# Fitting a minibinder to a bacterial helix and its neighboring loops

How can a small protein cover an oily surface while accommodating the polar groups scattered through it? This site presents a helix that mixes phenylalanines and leucines with glutamines, histidine and aspartate, next to loops that carry further charges. The target is a protein sequence from uncultured bacterium extrachromosomal DNA RGI02237, and the binder has 82 residues.

Target: MDQFVSQLQAHFDDLLTNGREIAVQVRIFDDGSGMSFEEEYDGIELSEIIDNWMNENTVNHRYSLQTATENRLNFTQVRIPLYDERGRAMDAKRFVNQLRKYLRAEPYKLTTKDSTRGLGMGIIVIGEK

Starting binder: SELEKLLEKAAKEFKENGSFEIEIGQYKIKFEQFEEDGKNILRVTVLNLKTGEEYIWEFQLPKDPLFMLDTLEFIYKYFKNQ

Backbone model:
């Protein structure tokens, strides 16, 4: 039992220090327009805009952009706070909802929908009506 | 999956009772979340059903249903891999 309690304590320390780990997928809906993450907003590609947001909104800037294509970004090992600013439990849905609102706001004004897959993955689709 | 069903059951029982129990092999594992002196405590009890040995640990952790479920997932995987 000594190894069990030591590993359990390490698990708790990781969560308290580094936040909860999730995955985030961002996709562009194929509506035939040719829109991609290379689209620029004030000289900055959409992929970089999203990557900067991830950097600023993760615990200790901990996340990994595992794959990036013209229409898909897969973030893994994304560390999110245990609570939002209002003291509510932060989960994948609340986290991606924050990104959704960011992308809907000025200057981007992107059409976005969010969803989840299980408890550990948040999903954003850009450009779906 | 078996784990997803377990997590759904745990979420319901935690909401209703503040606790959850599971049997994995020869072990019965109970975890309880309660408040003591303004601190949120997670108590983990492991009973070896073959020997009758009982182990109890308490941790000070944030009150969070998702944290409880994350902890259950960790414990489940640990005892399944023994």
């Amino acid at each position: 039992m000594d190894q069990f309690v030591s590993q359990l304590q390490a698990h708790f320390d990781d969560l308290l220090t580094n936040g909860r780990e999730i995955a985030v997928q961002v996709r562009i809906f194929d509506d035939g327009s040719g829109m991609s993450f290379e689209e620029e907003y004030d000289g900055i590609e959409l992929s970089e805009i999203i990557d900067n947001w991830m950097n600023e909104n993760t615990v200790n800037h901990r996340y990994s952009l595992q794959t990036a294509t013209e229409n898909r970004l897969n973030f893994t090992q994304v560390r999110i706070p245990l609570y939002d600013e209002r003291g509510r439990a932060m989960d994948a849905k609340r986290f991606v909802n924050q990104l959704r609102k960011y992308l809907r706001a000025e200057p981007y004004k992107l059409t976005t929908k969010d969803s989840t897959r299980g408890l550990g993955m948040g999903i954003i689709v850009i450009g779906e009506k | 999956s078996e784990l997803e069903k377990l997590l759904e059951k745990a979420a319901k029982e935690f909401k209703e009772n503040g606790s959850f129990e599971i049997e994995i092999g020869q072990y019965k594992i109970k975890f309880e979340q309660f408040e003591e002196d303004g601190k949120n405590i997670l108590r983990v009890t492991v009973l070896n059903l073959k020997t009758g040995e009982e182990y109890i640990w308490e941790f000070q952790l944030p009150k969070d249903p998702l944290f409880m479920l994350d902890t259950l997932e960790f414990i489940y995987k640990y005892f399944k891999n023994q």

All structures and effects on binding here are computational predictions, not measurements. Each trial makes substitutions in the parent, the best binder so far, and only an improvement is carried forward.

## Trial 1: L42→F

Problem. Is the L42→F variant predicted to retain less affinity than the parent?

Solution. No, it is predicted to hold more, and it becomes the parent. On binder strand 3, leucine only grazes target F12, whereas phenylalanine packs against it. The larger ring probably closes a gap. Binder T71 also gains a hydrogen bond to target H11.

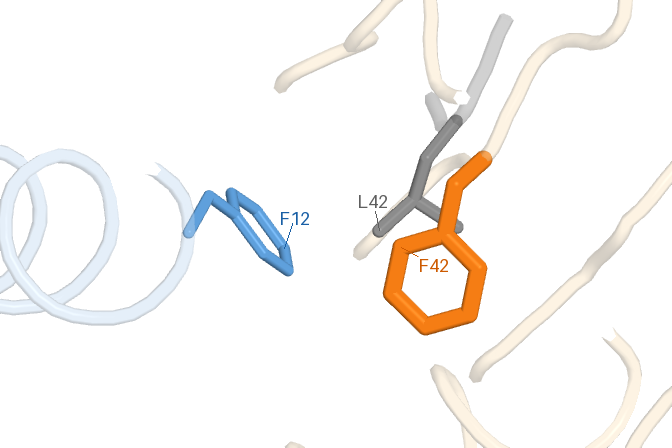
L42→F beside target F12, with the old side chain gray, the new one orange and the target blue. In every panel, a dashed line is a polar contact in that particular model; the text follows the consensus of the predictions, so the two can differ.

## Trial 2: L69→Q and I75→V

Problem. If built, would the variant with L69→Q and I75→V beat the parent at binding?

Solution. Probably not; they are predicted to be even. Both positions lie on binder helix 2. Glutamine keeps leucine's contact with target L119, while the shorter valine keeps target F4 but loses L8. Binder V44 picks up that leucine, perhaps compensating.

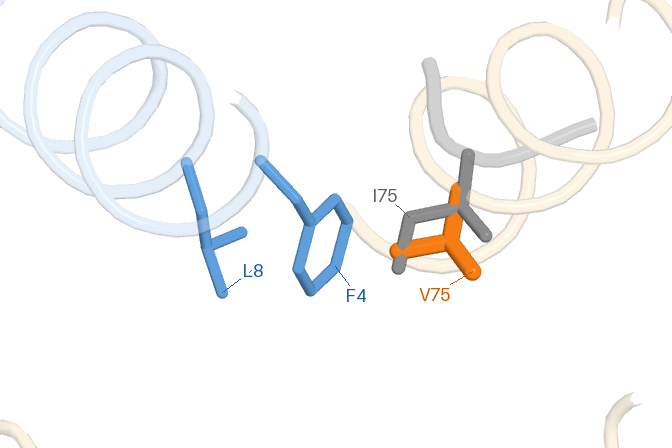
I75→V with target F4 and L8.

## Trial 3: V46→E and D64→E

Problem. With V46→E and D64→E, is the design expected to bind less well than the parent?

Solution. No, just as well. On strand 3, valine skims target M1 and F4, and glutamate settles against M1, which binder Y27 releases. In the binder loop, the longer E64 keeps target Y83 and adds A89. Neither new carboxylate finds a charged partner.

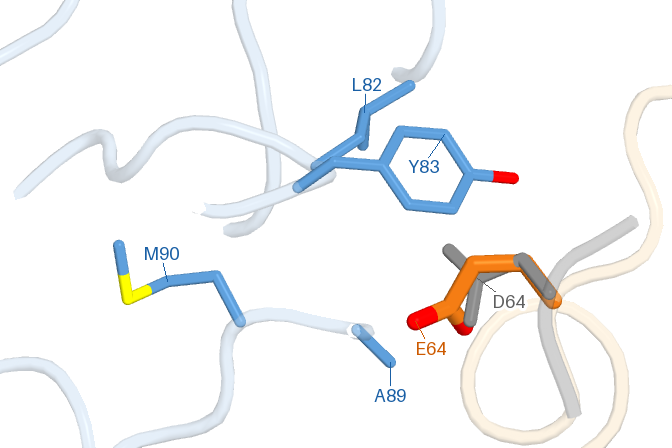
D64→E with target L82, Y83, A89 and M90.

## Trial 4: F79→L

Problem. Where does the F79→L variant land relative to the parent?

Solution. Far above it in predicted binding, making it the new parent. On helix 2, phenylalanine touches target M1 and F4; leucine touches only F4. Binder Y27 and Y55 also leave target M1, and Y27 now meets target F4 and hydrogen-bonds to D2. The smaller side chain may let this end of the target seat better.

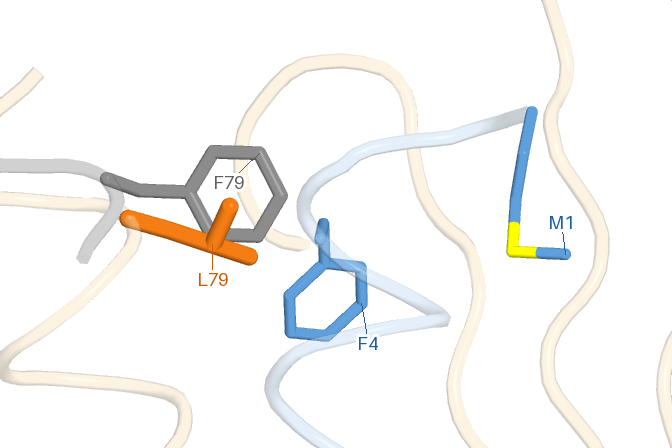
F79→L with target M1 and F4.

## Trial 5: W57→R

Problem. Would W57→R count as an affinity-maturing substitution?

Solution. No, predicted affinity stays flat. On strand 4, tryptophan covers target V5, L8 and F12 and hydrogen-bonds to Q9. Arginine keeps only F12, but binder Y55 takes over target L8 and Q9, which may offset the loss.

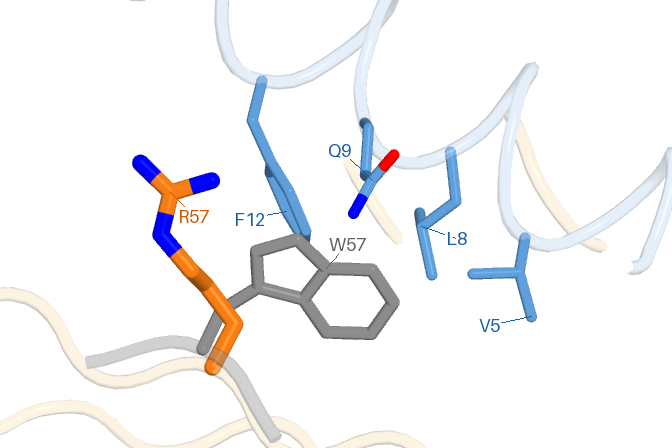
W57→R with target V5, L8, Q9 and F12.

## Trial 6: W57→R and F59→A

Problem. Does pairing W57→R with F59→A leave less predicted affinity than the parent has?

Solution. No, it gives more, and both substitutions enter the parent. On strand 4, alanine keeps target L16 but gives up F12, which binder F42 regains. Arginine again sheds tryptophan's contacts except target F12, but now forms a salt bridge with D13. Since W57→R alone is neutral, F59→A makes the difference in this pairing, possibly by giving its neighbors room.

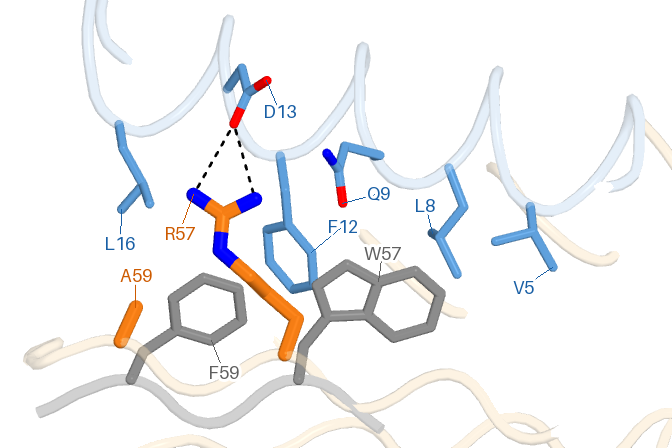
W57→R and F59→A with target V5, L8, Q9, F12, D13 and L16.

## Trial 7: Y27→I and P62→F

Problem. Would a binder built with Y27→I and P62→F outdo the parent?

Solution. Probably not; it is predicted to fall far short. In the parent, Y27 on strand 2 holds target D2 and F4, and loop residue P62 rests on target Y83, R88 and A89. The variant cannot be placed reliably on the target, so its contacts offer no explanation.

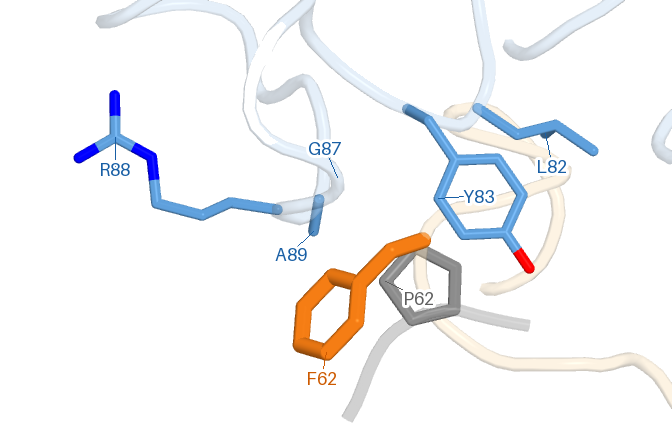
P62→F, with the variant laid onto the parent's pose, near target L82, Y83, G87, R88 and A89.

## Trial 8: P62→F

Problem. With P62→F alone, does the design bind less well than the parent?

Solution. Yes, far less well, by prediction. Phenylalanine keeps target Y83, adding a backbone hydrogen bond to it, and trades R88 and A89 for G87. Proline's compact, rigid ring may shape the binder loop to fit the target's. This substitution is damaging even without Y27→I.

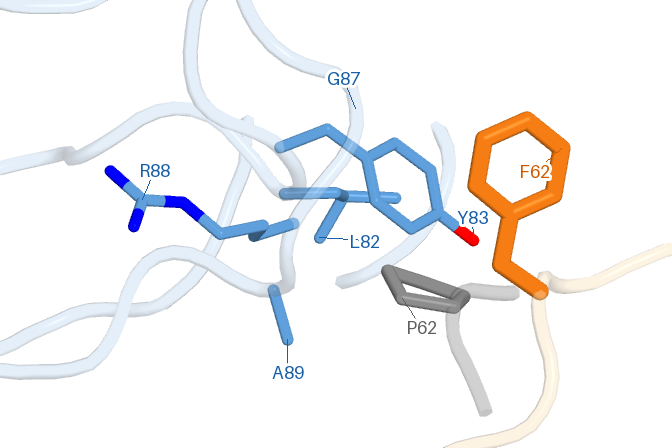
P62→F with target L82, Y83, G87, R88 and A89.

## Trial 9: L66→M

Problem. Where does L66→M place the design against the parent?

Solution. Far below it in modelled binding. On helix 2, leucine lies against target R20 and D91; methionine keeps R20 but swaps D91 for L119. Binder D70 loses its hydrogen bond to target H11, and binder D64 sits near the like-charged target D91. Branched leucine may keep this polar region in register better than a flexible chain does.

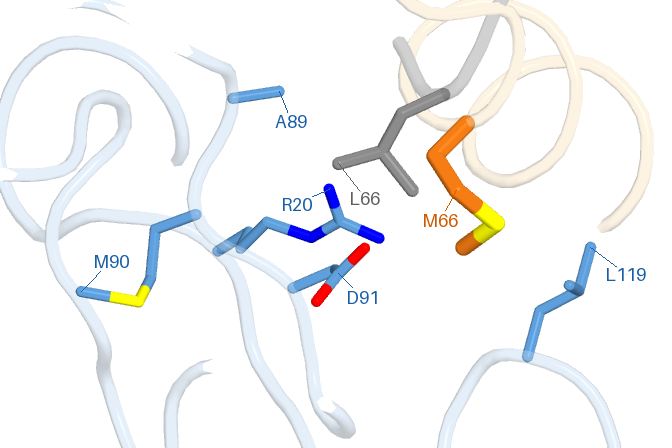
L66→M with target R20, A89, M90, D91 and L119.

## Trial 10: A59→Y

Problem. Is A59→Y expected to mature affinity?

Solution. No, it erodes predicted affinity. Alanine touches only target L16, while tyrosine also reaches F12, and binder F42 and R57 lose their hold on that ring. As with the original phenylalanine, an aromatic side chain here seems to crowd out better-placed neighbors.

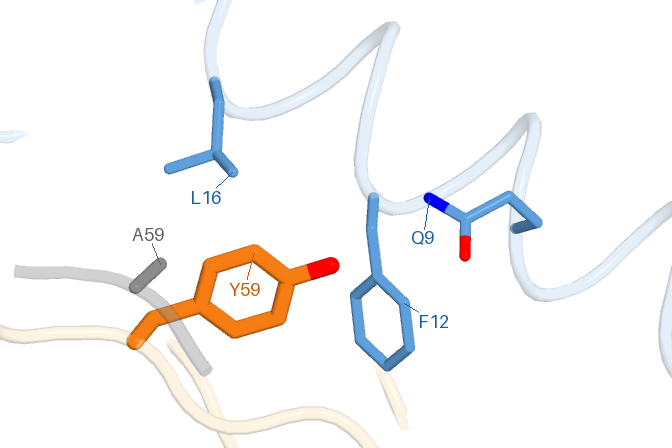
A59→Y with target Q9, F12 and L16.

## Trial 11: N48→L

Problem. Does the N48→L variant retain less affinity than the parent?

Solution. No, its computed affinity is about the same. Asparagine on strand 3 hydrogen-bonds to target D2, whereas leucine can only lean against it. That bond appears dispensable, perhaps because binder Y27 supplies another to the same residue.

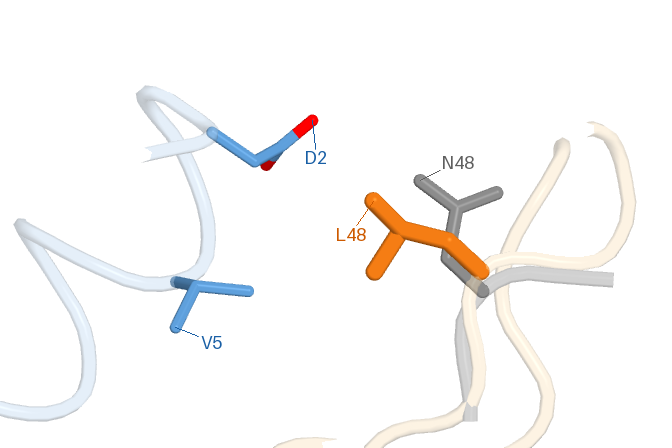
N48→L with target D2 and V5.

## Trial 12: A59→V and D64→M

Problem. Assuming it were made, would the variant with A59→V and D64→M bind better than the parent?

Solution. Probably not; the prediction is far worse. Valine touches target L16 as alanine does, and methionine keeps target A89 while adding D91. Nearby, binder L61 shifts from target L16 to L15, and binder P62 loses target R88. The loop may be displaced, but neither substitution can be singled out.

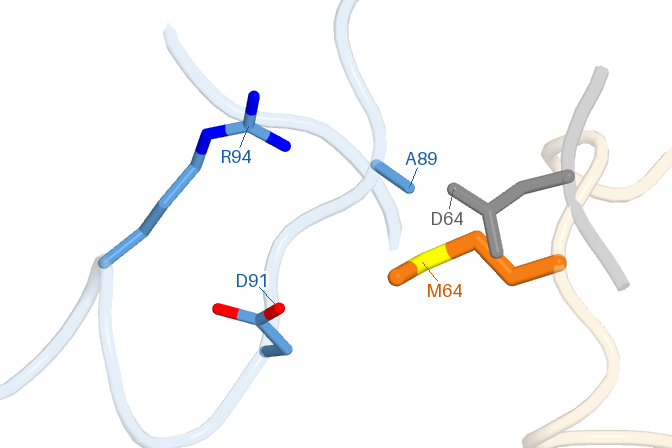
D64→M with target A89, D91 and R94.

## Trial 13: Y27→V

Problem. Is the Y27→V variant predicted to bind less well than the parent?

Solution. Yes, much less well. Tyrosine hydrogen-bonds to target D2 and packs against D2 and F4, while valine merely brushes M1 and F4. Binder N48 loses its bond to target D2 too. Valine probably lacks both the reach and the polar tip that suit this spot.

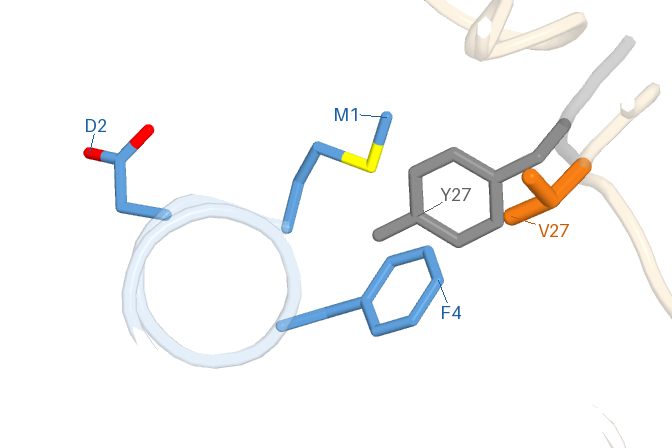
Y27→V with target M1, D2 and F4.

## Trial 14: Y55→H

Problem. Where does the Y55→H variant stand relative to the parent?

Solution. On par in predicted binding. On strand 4, tyrosine spans target V5, L8 and Q9, and the smaller histidine reaches only V5. The extra coverage apparently adds little, perhaps because binder helix 2 also covers target L8.

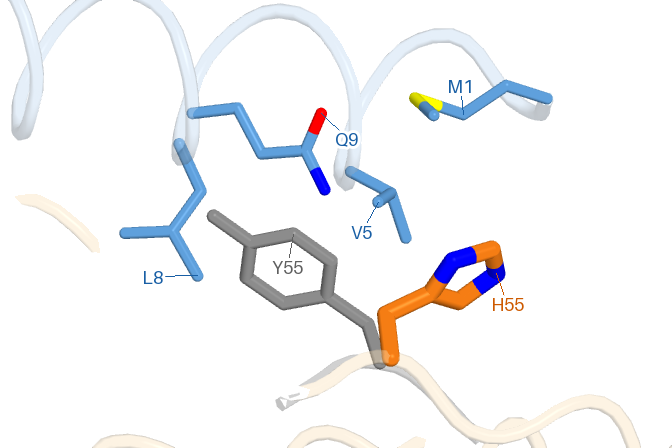
Y55→H with target M1, V5, L8 and Q9.

## Trial 15: V44→M and F74→S

Problem. Would V44→M with F74→S be considered affinity-maturing?

Solution. No, predicted affinity drops sharply. On strand 3, methionine keeps valine's contact with target F12 and adds L8. On helix 2, phenylalanine covers target Q7, L8 and H11, but serine hardly reaches H11. Losing that broad ring is a plausible cause, although neither substitution is tested alone.

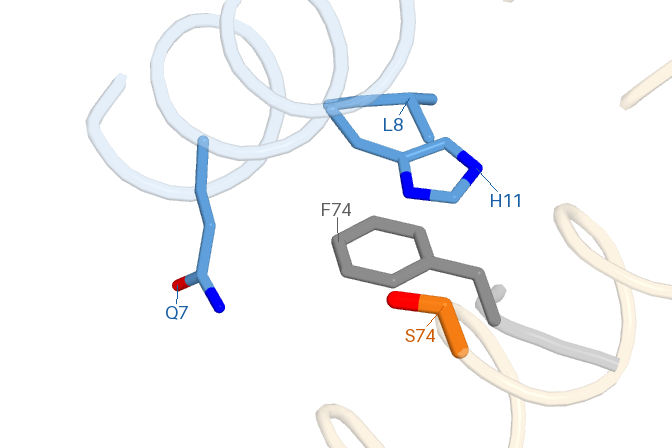
F74→S with target Q7, L8 and H11.

## Trial 16: R57→F and L79→V

Problem. Does the variant with R57→F and L79→V keep less affinity than the parent?

Solution. No, it is expected to keep about the same. Phenylalanine forfeits the salt bridge to target D13 but holds F12 and adds L8 and Q9. Valine loses leucine's contact with target F4. The new packing may balance these losses, or each effect may simply be small.

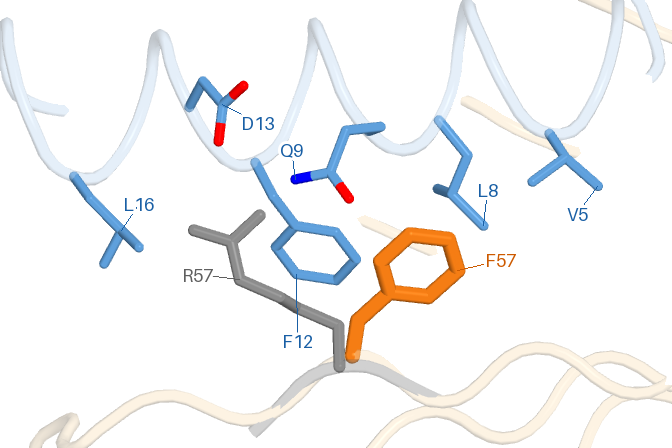
R57→F with target V5, L8, Q9, F12, D13 and L16.

## Trial 17: Q60→M and F67→L

Problem. If built, would the variant with Q60→M and F67→L surpass the parent?

Solution. Probably not; its computed binding falls far short. Position 60 on strand 4 keeps its backbone hydrogen bond to target Y83. On helix 2, phenylalanine links target L15 with L82 and A89, whereas leucine touches only F12 and L15. Losing that bridge between the target's helix and loop may be the cause, though Q60→M could contribute.

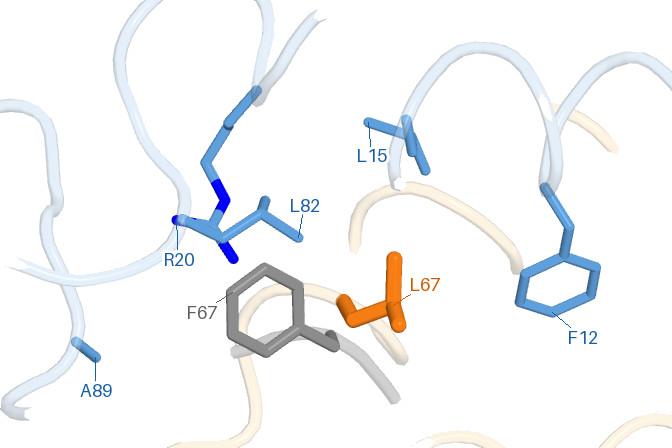
F67→L with target F12, L15, R20, L82 and A89.

## Trial 18: F42→A

Problem. Does the F42→A variant bind less well than the parent?

Solution. Yes, predicted binding is far weaker. Phenylalanine packs against target F12, while alanine makes no lasting contact with the target. Binder D70 also loses its hydrogen bond to target H11. Together with the leucine in trial 1, this suggests that position 42 needs enough bulk to reach the target ring.

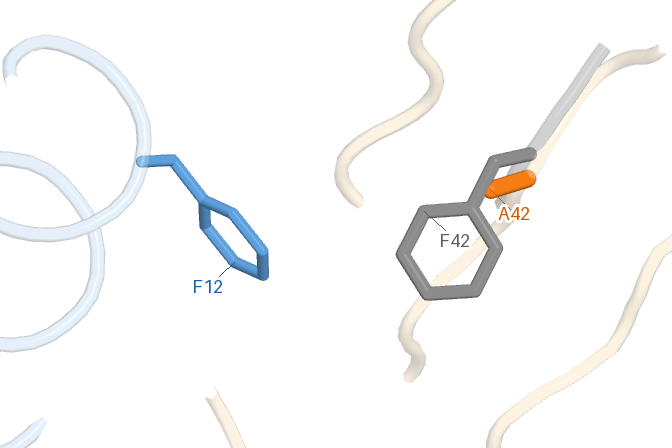
F42→A with target F12.

## Trial 19: L61→F

Problem. Where does the L61→F variant land against the parent?

Solution. Level with it, by prediction. In the binder loop, leucine touches target L16 and L82, and phenylalanine adds F12 and L15. However, binder T71 loses target F12 and binder F67 loses target L15, so the larger ring seems only to redistribute the packing.

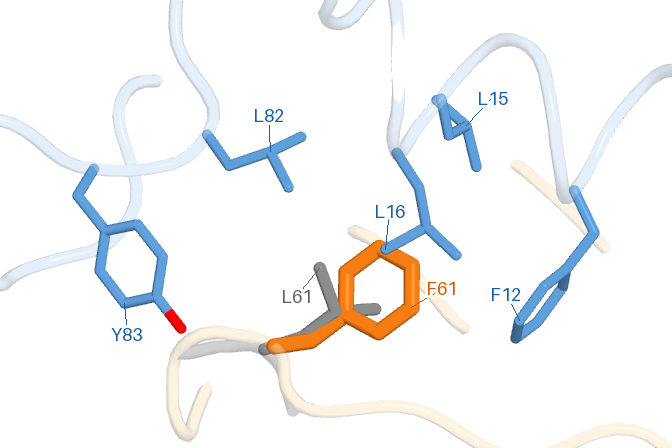
L61→F with target F12, L15, L16, L82 and Y83.

## The resulting design

The best design comes from trial 6 and carries L42→F, W57→R, F59→A and F79→L. It is predicted to bind far better than the starting design, and its interface is modelled with confidence.

Final binder: SELEKLLEKAAKEFKENGSFEIEIGQYKIKFEQFEEDGKNIFRVTVLNLKTGEEYIREAQLPKDPLFMLDTLEFIYKYLKNQ

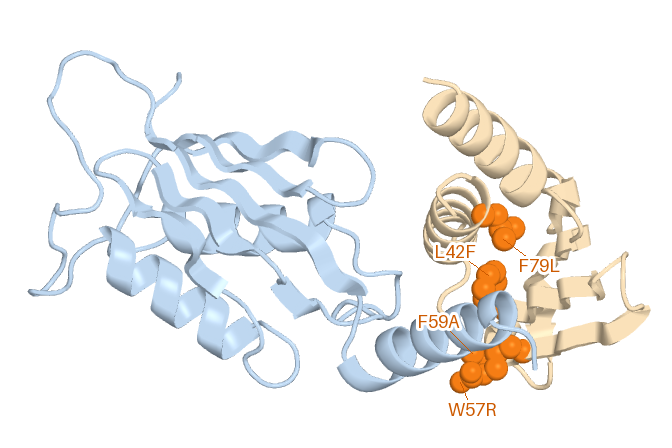
The final complex, with the target pale blue, the binder pale orange and the side chains that differ from the start as orange spheres.

## What this target wants from a binder

Along the target helix, the predictions favor nonpolar side chains sized to fit together. Binder F42 supplies a ring against target F12, and a small alanine at 59 appears to leave it room. Near target D2 and F4, they favor tyrosine at binder position 27, for its reach and hydrogen bonding, and leucine over phenylalanine at 79.

Toward the target loops and R20, the predictions favor proline at binder position 62 and leucine at 66. The rings of binder F67 and F74 also look worth keeping, though that evidence comes from paired substitutions. Binder D70 provides a polar partner for target H11 and R20, but is never itself varied. Binder positions 48, 55, 57 and 61 tolerate the alternatives tried.

The predictions argue against shrinking binder residues 27 or 42, placing an aromatic ring at 59 or 62, or using methionine at 66. A larger side chain that touches more of the target may gain nothing if it displaces its neighbors.